The feature that stands out on this target is an acidic one: a helical aspartate that several binder side chains converge on, with mostly nonpolar surface close by. The target is a type II toxin-antitoxin system RelE/ParE family toxin from Streptomycetaceae, and the binder is a nanobody. Both chains are numbered sequentially from the first residue shown.

Target sequence: MYALKYDATIAAVWDSLPPSVSARLSDVLASACTDPFTVTVPYGEDDGIMRMLVLDEVLVVIYLGHQTKTLHIYQIDYLG

Starting nanobody sequence: EVQLVESGGGLVQAGGSLRLSCVASGIRIGIRNMAWYRQPPGNERDWVATIFLLETTYADSVKGRFTVSRDNAKNTLYLQMNSLEPEDTATYYCWDDLRQIWGQGTLVTVSS

Structure prediction before any mutation:
Amino acid sequence: MYALKYDATIAAVWDSLPPSVSARLSDVLASACTDPFTVTVPYGEDDGIMRMLVLDEVLVVIYLGHQTKTLHIYQIDYLG
Amino acid sequence: EVQLVESGGGLVQAGGSLRLSCVASGIRIGIRNMAWYRQPPGNERDWVATIFLLETTYADSVKGRFTVSRDNAKNTLYLQMNSLEPEDTATYYCWDDLRQIWGQGTLVTVSS
């Protein structure tokens, strides 16, 4: 299971999301930490590191540290 | 403004159960490292349980009796307390690690 990492800037963006969006995204993000390749798609070239979570209203870019078993939130784009 | 508001405390007999709630506002708890602490009368605050994403951890004194969980849609953290003992008597506090904030607490009294 990958450990979730994010900084205060990402936390602030997350806190601004509508409650229903944040709840759904939290569930999908938990799934990504369990099995990152099942619920994500490549961000750019498929290097197994930079990936995206794509939902209706929001796109989250992550990167994976496979040796450290970490999943880092890099960017959140709220489209809604 | 960020607030944590605990509720659900009360008087209960030993062997009983209570469920505490912590309603958060100003943050979205789904990805937060959050915890329950308790402060017995006349003592310091002691850690009880932590939740971070899918991972939960417990103090040895409550393991098997207490369960921490959350409902992301309601932005609410829970503590289910079973098989309560008089030693569990305390004010229970919700904690958000990133913001370093406490709720106001809710009093649990367990009588013999």

The aspartate is the target's Asp15. In the starting model, the nanobody's Arg32 and Arg99 formed salt bridges with it, Ile27 packed against it, and Arg28 reached it through a backbone hydrogen bond. Arg28 also lay against the target's Trp14, Pro19 and Ser22, and its side chain hydrogen-bonded to the backbone of Leu17. Beside this polar cluster, the nanobody's Ile31 sat among the target's Leu4, Tyr6 and Trp14, while Leu53 and Leu54 covered a greasy patch that included Met1, Ala30 and Cys33. Structures and binding outcomes alike were computed, not measured at the bench, so whether any of these nanobodies really binds is unknown.

The first variant joined two mutations, Arg32→Thr + Leu53→Lys. Arg32, in CDR1, held its salt bridge with the target's Asp15; Leu53, in CDR2, packed on Leu4, Ala30 and Cys33. The pair was predicted to weaken binding greatly, and the starting design remained the parent sequence. Neither new side chain could be placed reliably. Threonine cannot supply arginine's charge and lysine brings charge to a nonpolar patch, so either change may have hurt, but the pair does not show which.

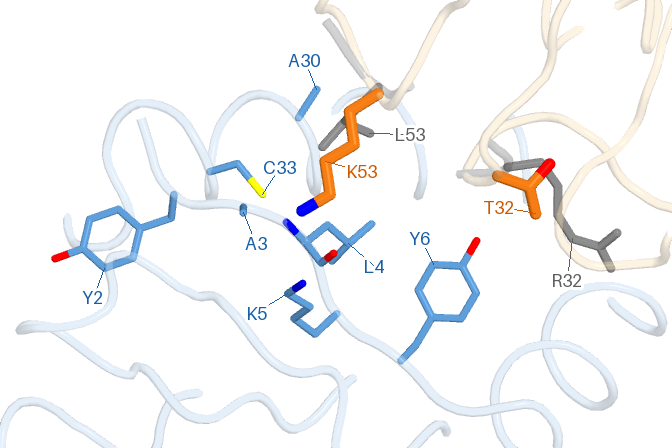
Arg32→Thr and Leu53→Lys laid onto the parent's pose, with old side chains in gray, new ones in orange, and the target's Tyr2, Leu4, Tyr6, Ala30 and Cys33 among the residues in blue. Throughout, dashed lines are the polar contacts of just the one model drawn; the text goes by what most predictions agree on, which may be fewer bonds.

Next came Arg32→His alone, at the same salt bridge with Asp15. This mutation was predicted to strengthen binding, and it was carried forward into a new parent sequence. His32 made a hydrogen bond to Asp15 in place of the salt bridge, and the backbone of Arg28 gained a hydrogen bond to the target's Trp14. With Arg99 still supplying a positive charge to Asp15, a smaller polar side chain may have been enough at position 32.

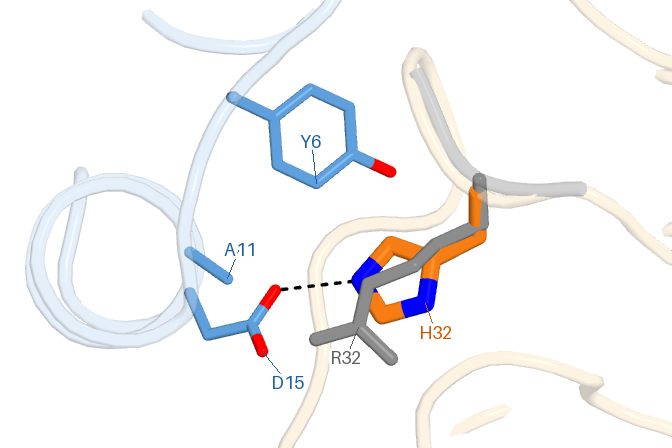
Arg32→His beside the target's Tyr6, Ala11 and Asp15.

Arg28→Asn + Leu98→Arg followed. Arg28 was the CDR1 residue with the broad set of contacts around Trp14, Asp15, Leu17, Pro19 and Ser22; Leu98, in CDR3, made only slight contact with the target's Tyr6 and Ala11. Together they were predicted to weaken binding by a wide margin, so the parent sequence stood. Yet the model showed plenty of contact. Asn28 kept both backbone hydrogen bonds, and its side chain bonded to Ser22 and to the backbone of Trp14 and Leu17, though contact with Pro19 was gone. Arg98 packed on Tyr6 and hydrogen-bonded to its backbone. These contacts do not explain the drop, and neither mutation can be blamed alone.

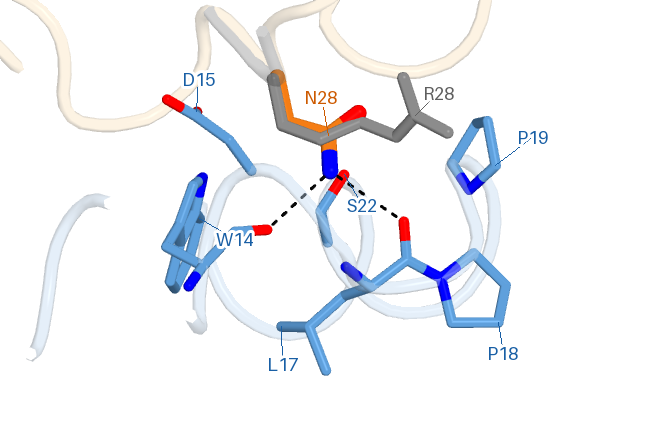
Arg28→Asn near the target's Trp14, Asp15, Leu17, Pro18, Pro19 and Ser22.

At the hydrophobic end of CDR1, the next variant was Ile31→Leu. Ile31 packed on the target's Leu4, Tyr6 and Trp14, and its backbone hydrogen-bonded to Tyr6. A large loss of binding was predicted, and the parent sequence was kept. Leu31 held the backbone bond and the packing on Tyr6 and Trp14, but exchanged Leu4 for Ile73. The two side chains are equal in size and differ in shape, so the site may be sensitive to how its nonpolar space is filled.

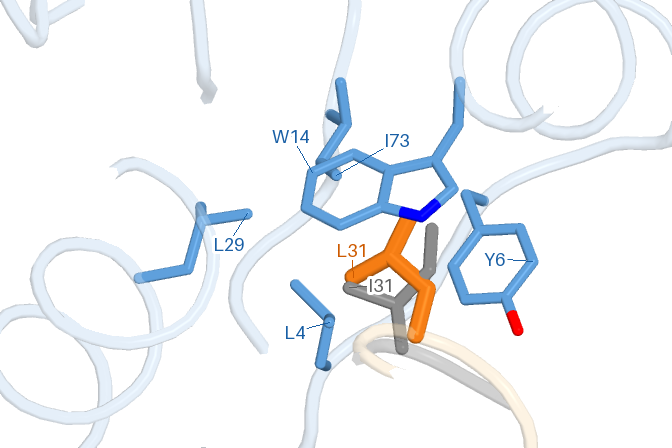
Ile31→Leu among the target's Leu4, Tyr6, Trp14, Leu29 and Ile73.

Two more CDR1 mutations were then paired, Arg28→Glu + Gly30→Ile. Arg28 still had its wide footprint around Trp14 and Asp15, while Gly30 only grazed Trp14 and Ser26. Again binding was predicted to weaken greatly, leaving the parent sequence unchanged. No trustworthy contacts could be assigned to Glu28 or Ile30. Glutamate would bring negative charge near the target's own Asp15, a plausible source of repulsion, but the added bulk at position 30 could also have contributed.

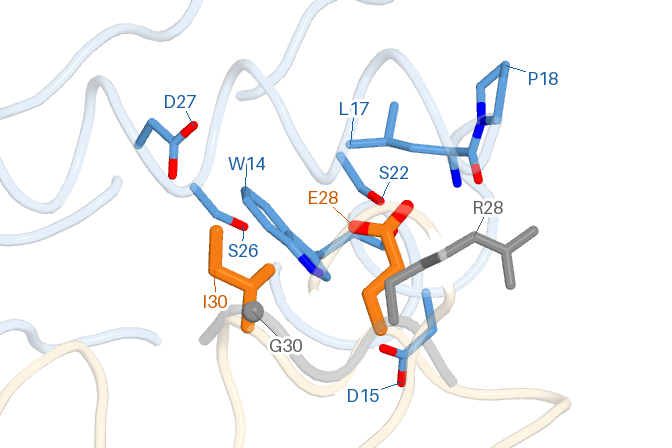
Arg28→Glu and Gly30→Ile laid onto the parent's pose, with the target's Trp14, Asp15, Leu17, Pro18, Ser22, Ser26 and Asp27.

Leu54→Ile moved attention to CDR2, where Leu54 packed on the target's Met1 and Ala30. The mutation was predicted to leave binding about the same, and the parent sequence was retained. Ile54 still packed on Met1 but lost its contact with Ala30. Keeping a nonpolar side chain of equal size probably preserved most of what the position offered.

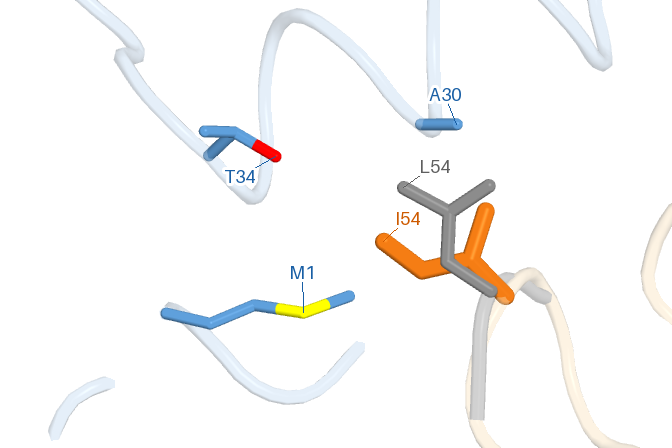
Leu54→Ile beside the target's Met1, Ala30 and Thr34.

The next variant returned to position 31 with Ile31→Val, a trim of one carbon from the side chain that touched Leu4, Tyr6 and Trp14. Small as the change was, it was predicted to weaken binding severely, and Ile31 stayed in the parent sequence. Val31 showed the same listed contacts as isoleucine, including the backbone hydrogen bond to Tyr6. The contacts therefore do not account for the loss; slightly poorer filling of the nonpolar site is one possibility.

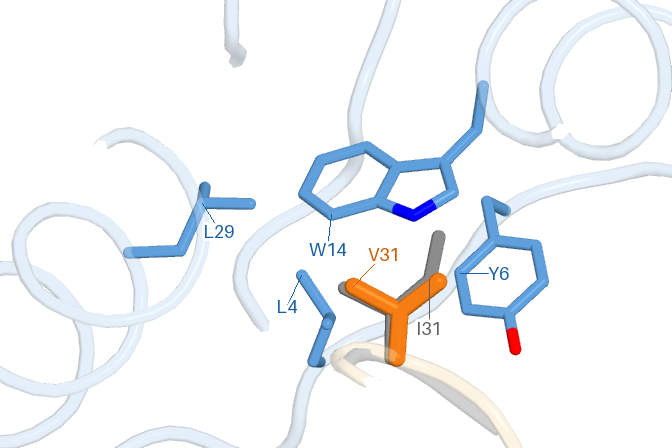
Ile31→Val near the target's Leu4, Tyr6, Trp14 and Leu29.

Ile27→Tyr changed another CDR1 residue, one whose only listed partner was the target's Asp15, against which it packed. Here too the prediction was of much weaker binding, and the parent sequence did not change. Tyr27 had no dependable placement. Tyrosine is considerably larger than isoleucine, and its bulk may not have been accommodated there.

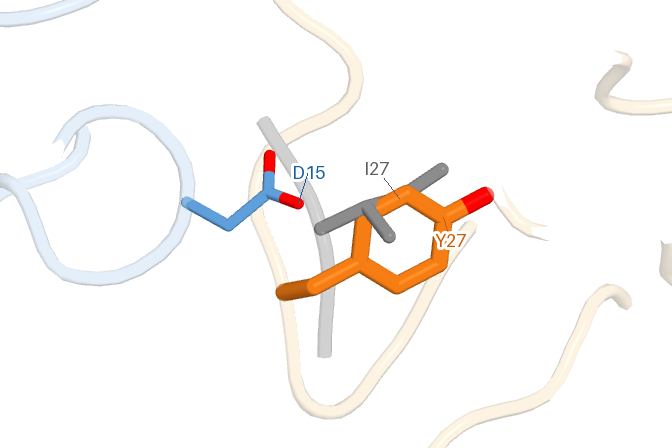
Ile27→Tyr laid onto the parent's pose beside the target's Asp15.

With His32 in the parent sequence, the question at that position became His32→Tyr. His32 offered a single hydrogen bond to Asp15. Tyr32 was predicted to weaken binding greatly, so histidine remained. On paper the new side chain did more: it packed on Tyr6, Ala11, Trp14 and Asp15, and hydrogen-bonded to Asp15 and to the backbone of Ala11. Asn72, in the framework, also gained contact with the target's Ser26. The longer list of contacts does not explain the poor result, though tyrosine's extra size may have carried a cost.

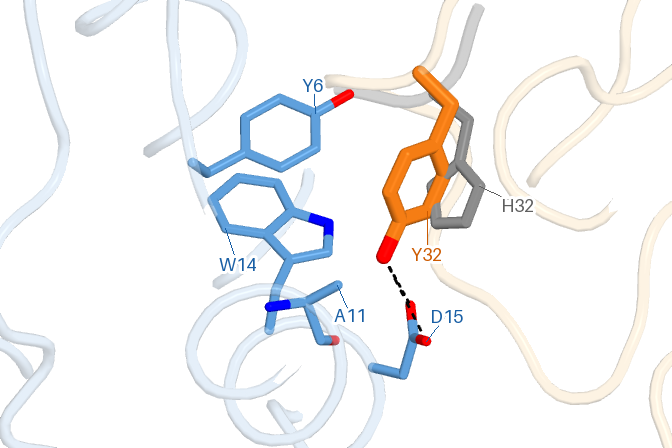
His32→Tyr with the target's Tyr6, Ala11, Trp14 and Asp15.

Ile31→Trp + His32→Asn altered both neighbors at once: the isoleucine packed among Leu4, Tyr6 and Trp14, and the histidine bonded to Asp15. The predicted loss of binding was large, and neither mutation was kept. No contacts could be read with confidence for either residue. Tryptophan is much bulkier than isoleucine and may have overfilled its site, but the contribution of Asn32 cannot be separated.

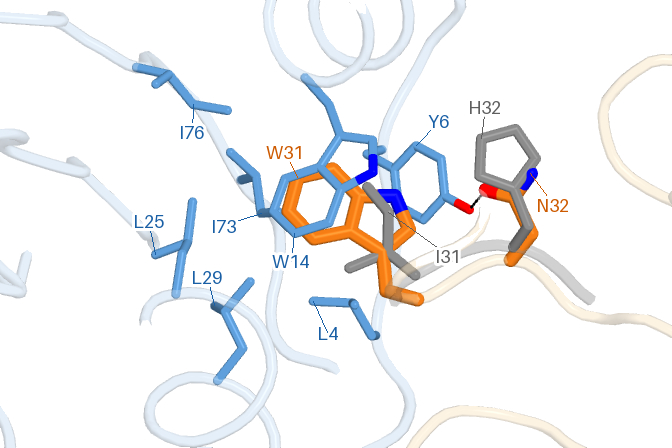
Ile31→Trp and His32→Asn around the target's Leu4, Tyr6, Trp14, Leu25, Leu29, Ile73 and Ile76.

Another pair, His32→Phe + Phe52→Trp, joined CDR1 to CDR2. His32 held Asp15, while Phe52 made only marginal contact with the target's Leu4 and Tyr6. This variant was predicted to bind far more weakly than the parent sequence, which carried on as before. Neither aromatic side chain settled into a reliable position. Phenylalanine cannot hydrogen-bond to Asp15 through its side chain, which may have mattered, although Trp52 changed at the same time.

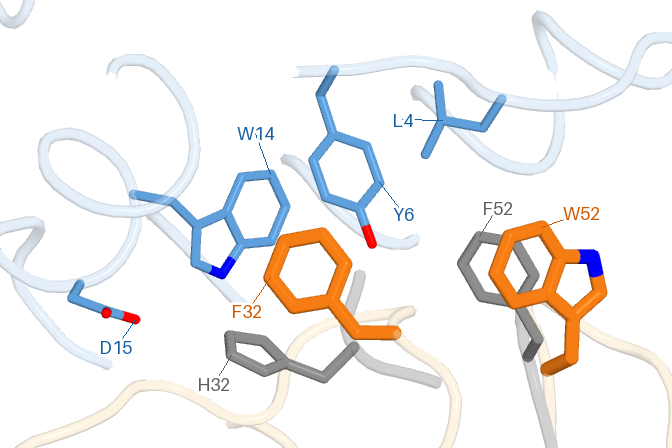
His32→Phe and Phe52→Trp near the target's Leu4, Tyr6, Trp14 and Asp15.

At position 54, Leu54→Asp replaced the side chain resting on Met1 and Ala30 with a charged one. Binding was predicted to weaken, plainly but less drastically than in many other variants, and Leu54 was kept. Asp54 had little more than a passing contact with Ala30. A negative charge is a poor match for these nonpolar neighbors, which probably explains the loss.

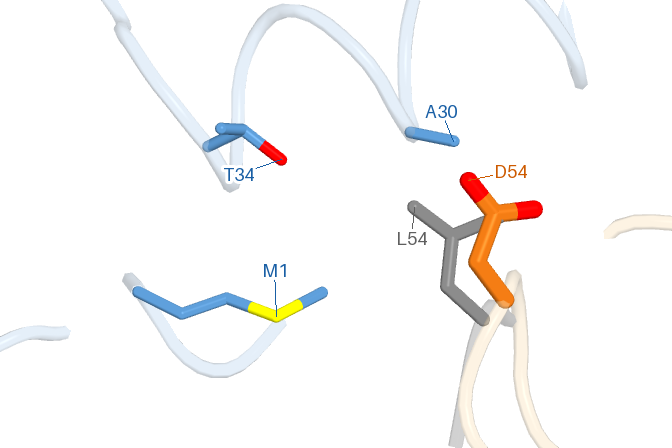
Leu54→Asp beside the target's Met1, Ala30 and Thr34.

Arg28→Glu was then examined by itself, without the change at Gly30. Arg28 still contacted Trp14, Asp15, Pro19 and Ser22, and hydrogen-bonded to the backbone of Leu17. The single mutation was predicted to weaken binding greatly, and the parent sequence held. Glu28 had no dependable contacts. This result shows that glutamate was harmful on its own, consistent with repulsion from Asp15.

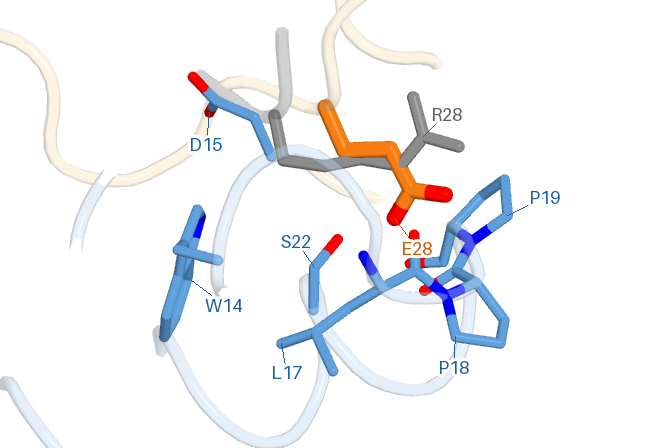
Arg28→Glu laid onto the parent's pose, with the target's Trp14, Asp15, Leu17, Pro18, Pro19 and Ser22.

Arg28→Ala + Leu98→Trp removed the long side chain at position 28 and enlarged the one at 98, where leucine just reached Tyr6 and Ala11. The combination was predicted to weaken binding by a large amount and was not carried forward. Neither residue gave a clear set of contacts. Alanine has no polar side chain to replace arginine's hydrogen bonding, but the bulk of Trp98 may also have played a part.

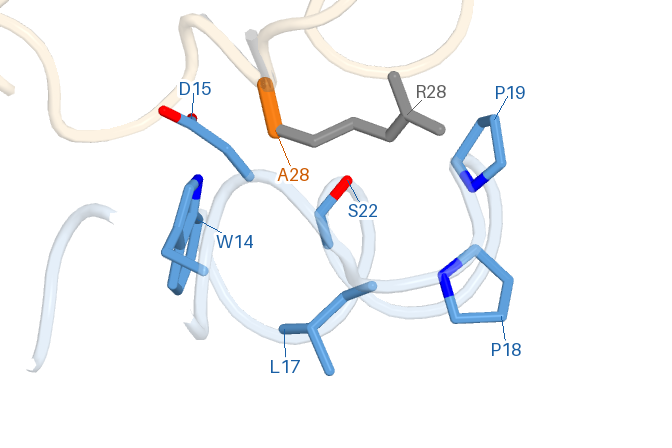
Arg28→Ala near the target's Trp14, Asp15, Leu17, Pro18, Pro19 and Ser22.

Arg28→Asn returned with a different partner, Thr57→Asp. Arg28 had its familiar contacts around Trp14 and Asp15; Thr57, in CDR2, had no steady contact with the target. The pair was predicted to strengthen binding, and both mutations entered the new parent sequence. Asn28 again bonded to Ser22 and to the backbone of Trp14 and Leu17, while Leu98 now packed on Ala11. The short polar side chain may suit this cluster of hydrogen-bonding groups, but Asp57 touched nothing consistently, and its share of the gain is unknown.

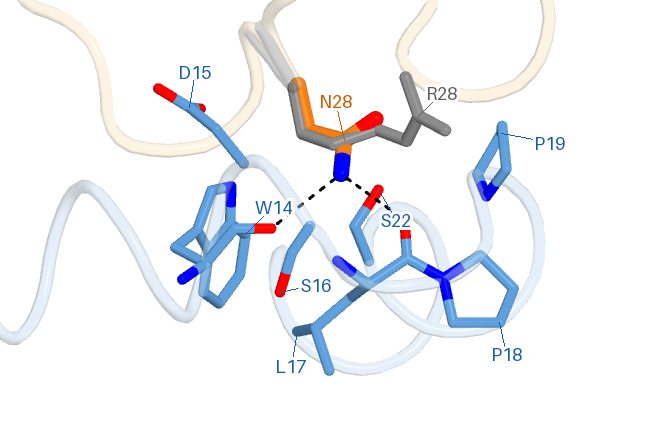
Arg28→Asn with the target's Trp14, Asp15, Ser16, Leu17, Pro18, Pro19 and Ser22.

Leu98→Arg was next tried alone in this parent sequence, where Leu98 packed on Tyr6 and Ala11. It was predicted to weaken binding greatly, and leucine was retained. Arg98 kept both packing contacts and added a hydrogen bond to the backbone of Tyr6. The contacts do not reveal why binding suffered; a cost of placing a charge beside nonpolar residues is possible.

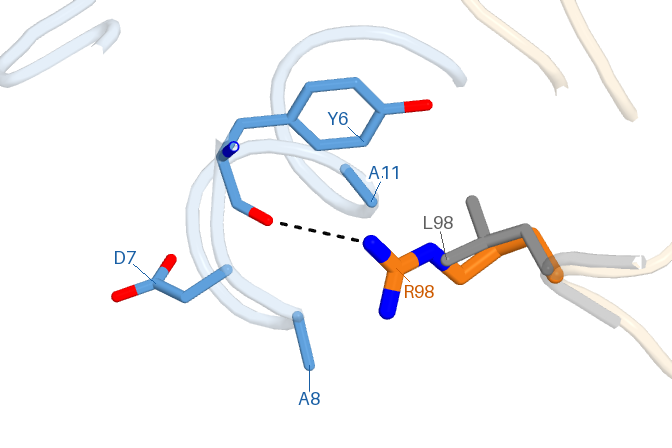
Leu98→Arg beside the target's Tyr6, Asp7, Ala8 and Ala11.

Phe52→Lys + Leu98→Arg put the same arginine together with a change in CDR2. Phe52 packed on Leu4 and Tyr6, and Leu98 on Tyr6 and Ala11. This time binding was predicted to strengthen, and both mutations were carried forward. Arg98 made the same contacts as before, while Lys52 had no steady contact with the target. Leu53 gained packing on Leu29 and Leu54 on Cys33, as Glu55 lost its contact with Met1. Removing Phe52 from beside Tyr6 may have made Arg98 easier to accept, but Lys52 was not tried alone.

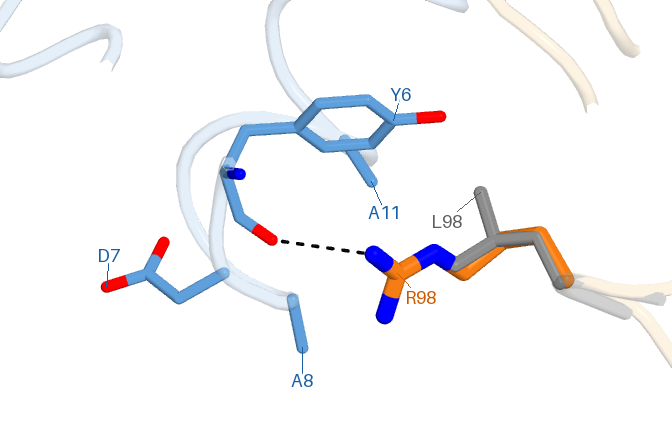
Leu98→Arg near the target's Tyr6, Asp7, Ala8 and Ala11.

That variant was the best of the series, and its binding was predicted to be far stronger than that of the starting nanobody. It carried Arg28→Asn, Arg32→His, Phe52→Lys, Thr57→Asp and Leu98→Arg.

Final nanobody sequence: EVQLVESGGGLVQAGGSLRLSCVASGINIGIHNMAWYRQPPGNERDWVATIKLLETDYADSVKGRFTVSRDNAKNTLYLQMNSLEPEDTATYYCWDDRRQIWGQGTLVTVSS

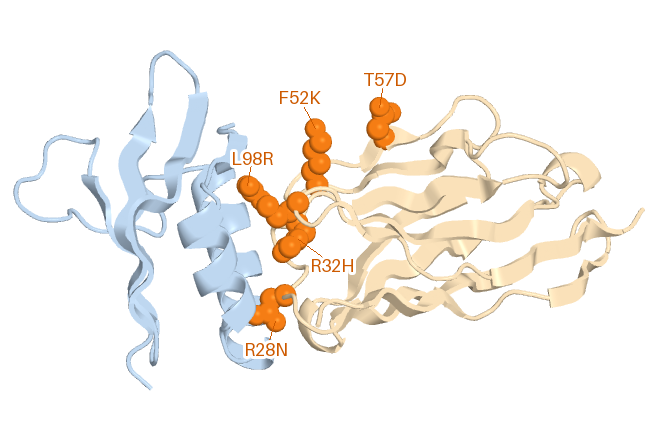
The whole final complex, with the target in pale blue, the nanobody in pale orange, and the side chains that differ from the start as orange spheres.

For the next binder to this target, the predictions favor building around Asp15 without crowding it. Histidine at position 32 outperformed arginine and tyrosine there; threonine, asparagine and phenylalanine failed only in company, so their own effects are open. Arg99 kept its salt bridge throughout and was never varied. At position 28, asparagine is favored alongside Asp57, glutamate should be avoided, and alanine remains unresolved. Ile27 is worth keeping over tyrosine.

The nonpolar contacts need equal care. Ile31 should stay, since even leucine and valine were predicted to cost a great deal. Position 54 wants a nonpolar side chain, with leucine and isoleucine nearly equivalent and aspartate unfavorable. Leu53 is a sensible residue to keep, though its lysine replacement was never isolated. Arg98 is favored only together with Lys52, in the background that already held Asn28 and Asp57. Above all, a longer list of contacts was not a dependable guide: Tyr32 and Arg98 both gained contacts in variants predicted to bind much more weakly.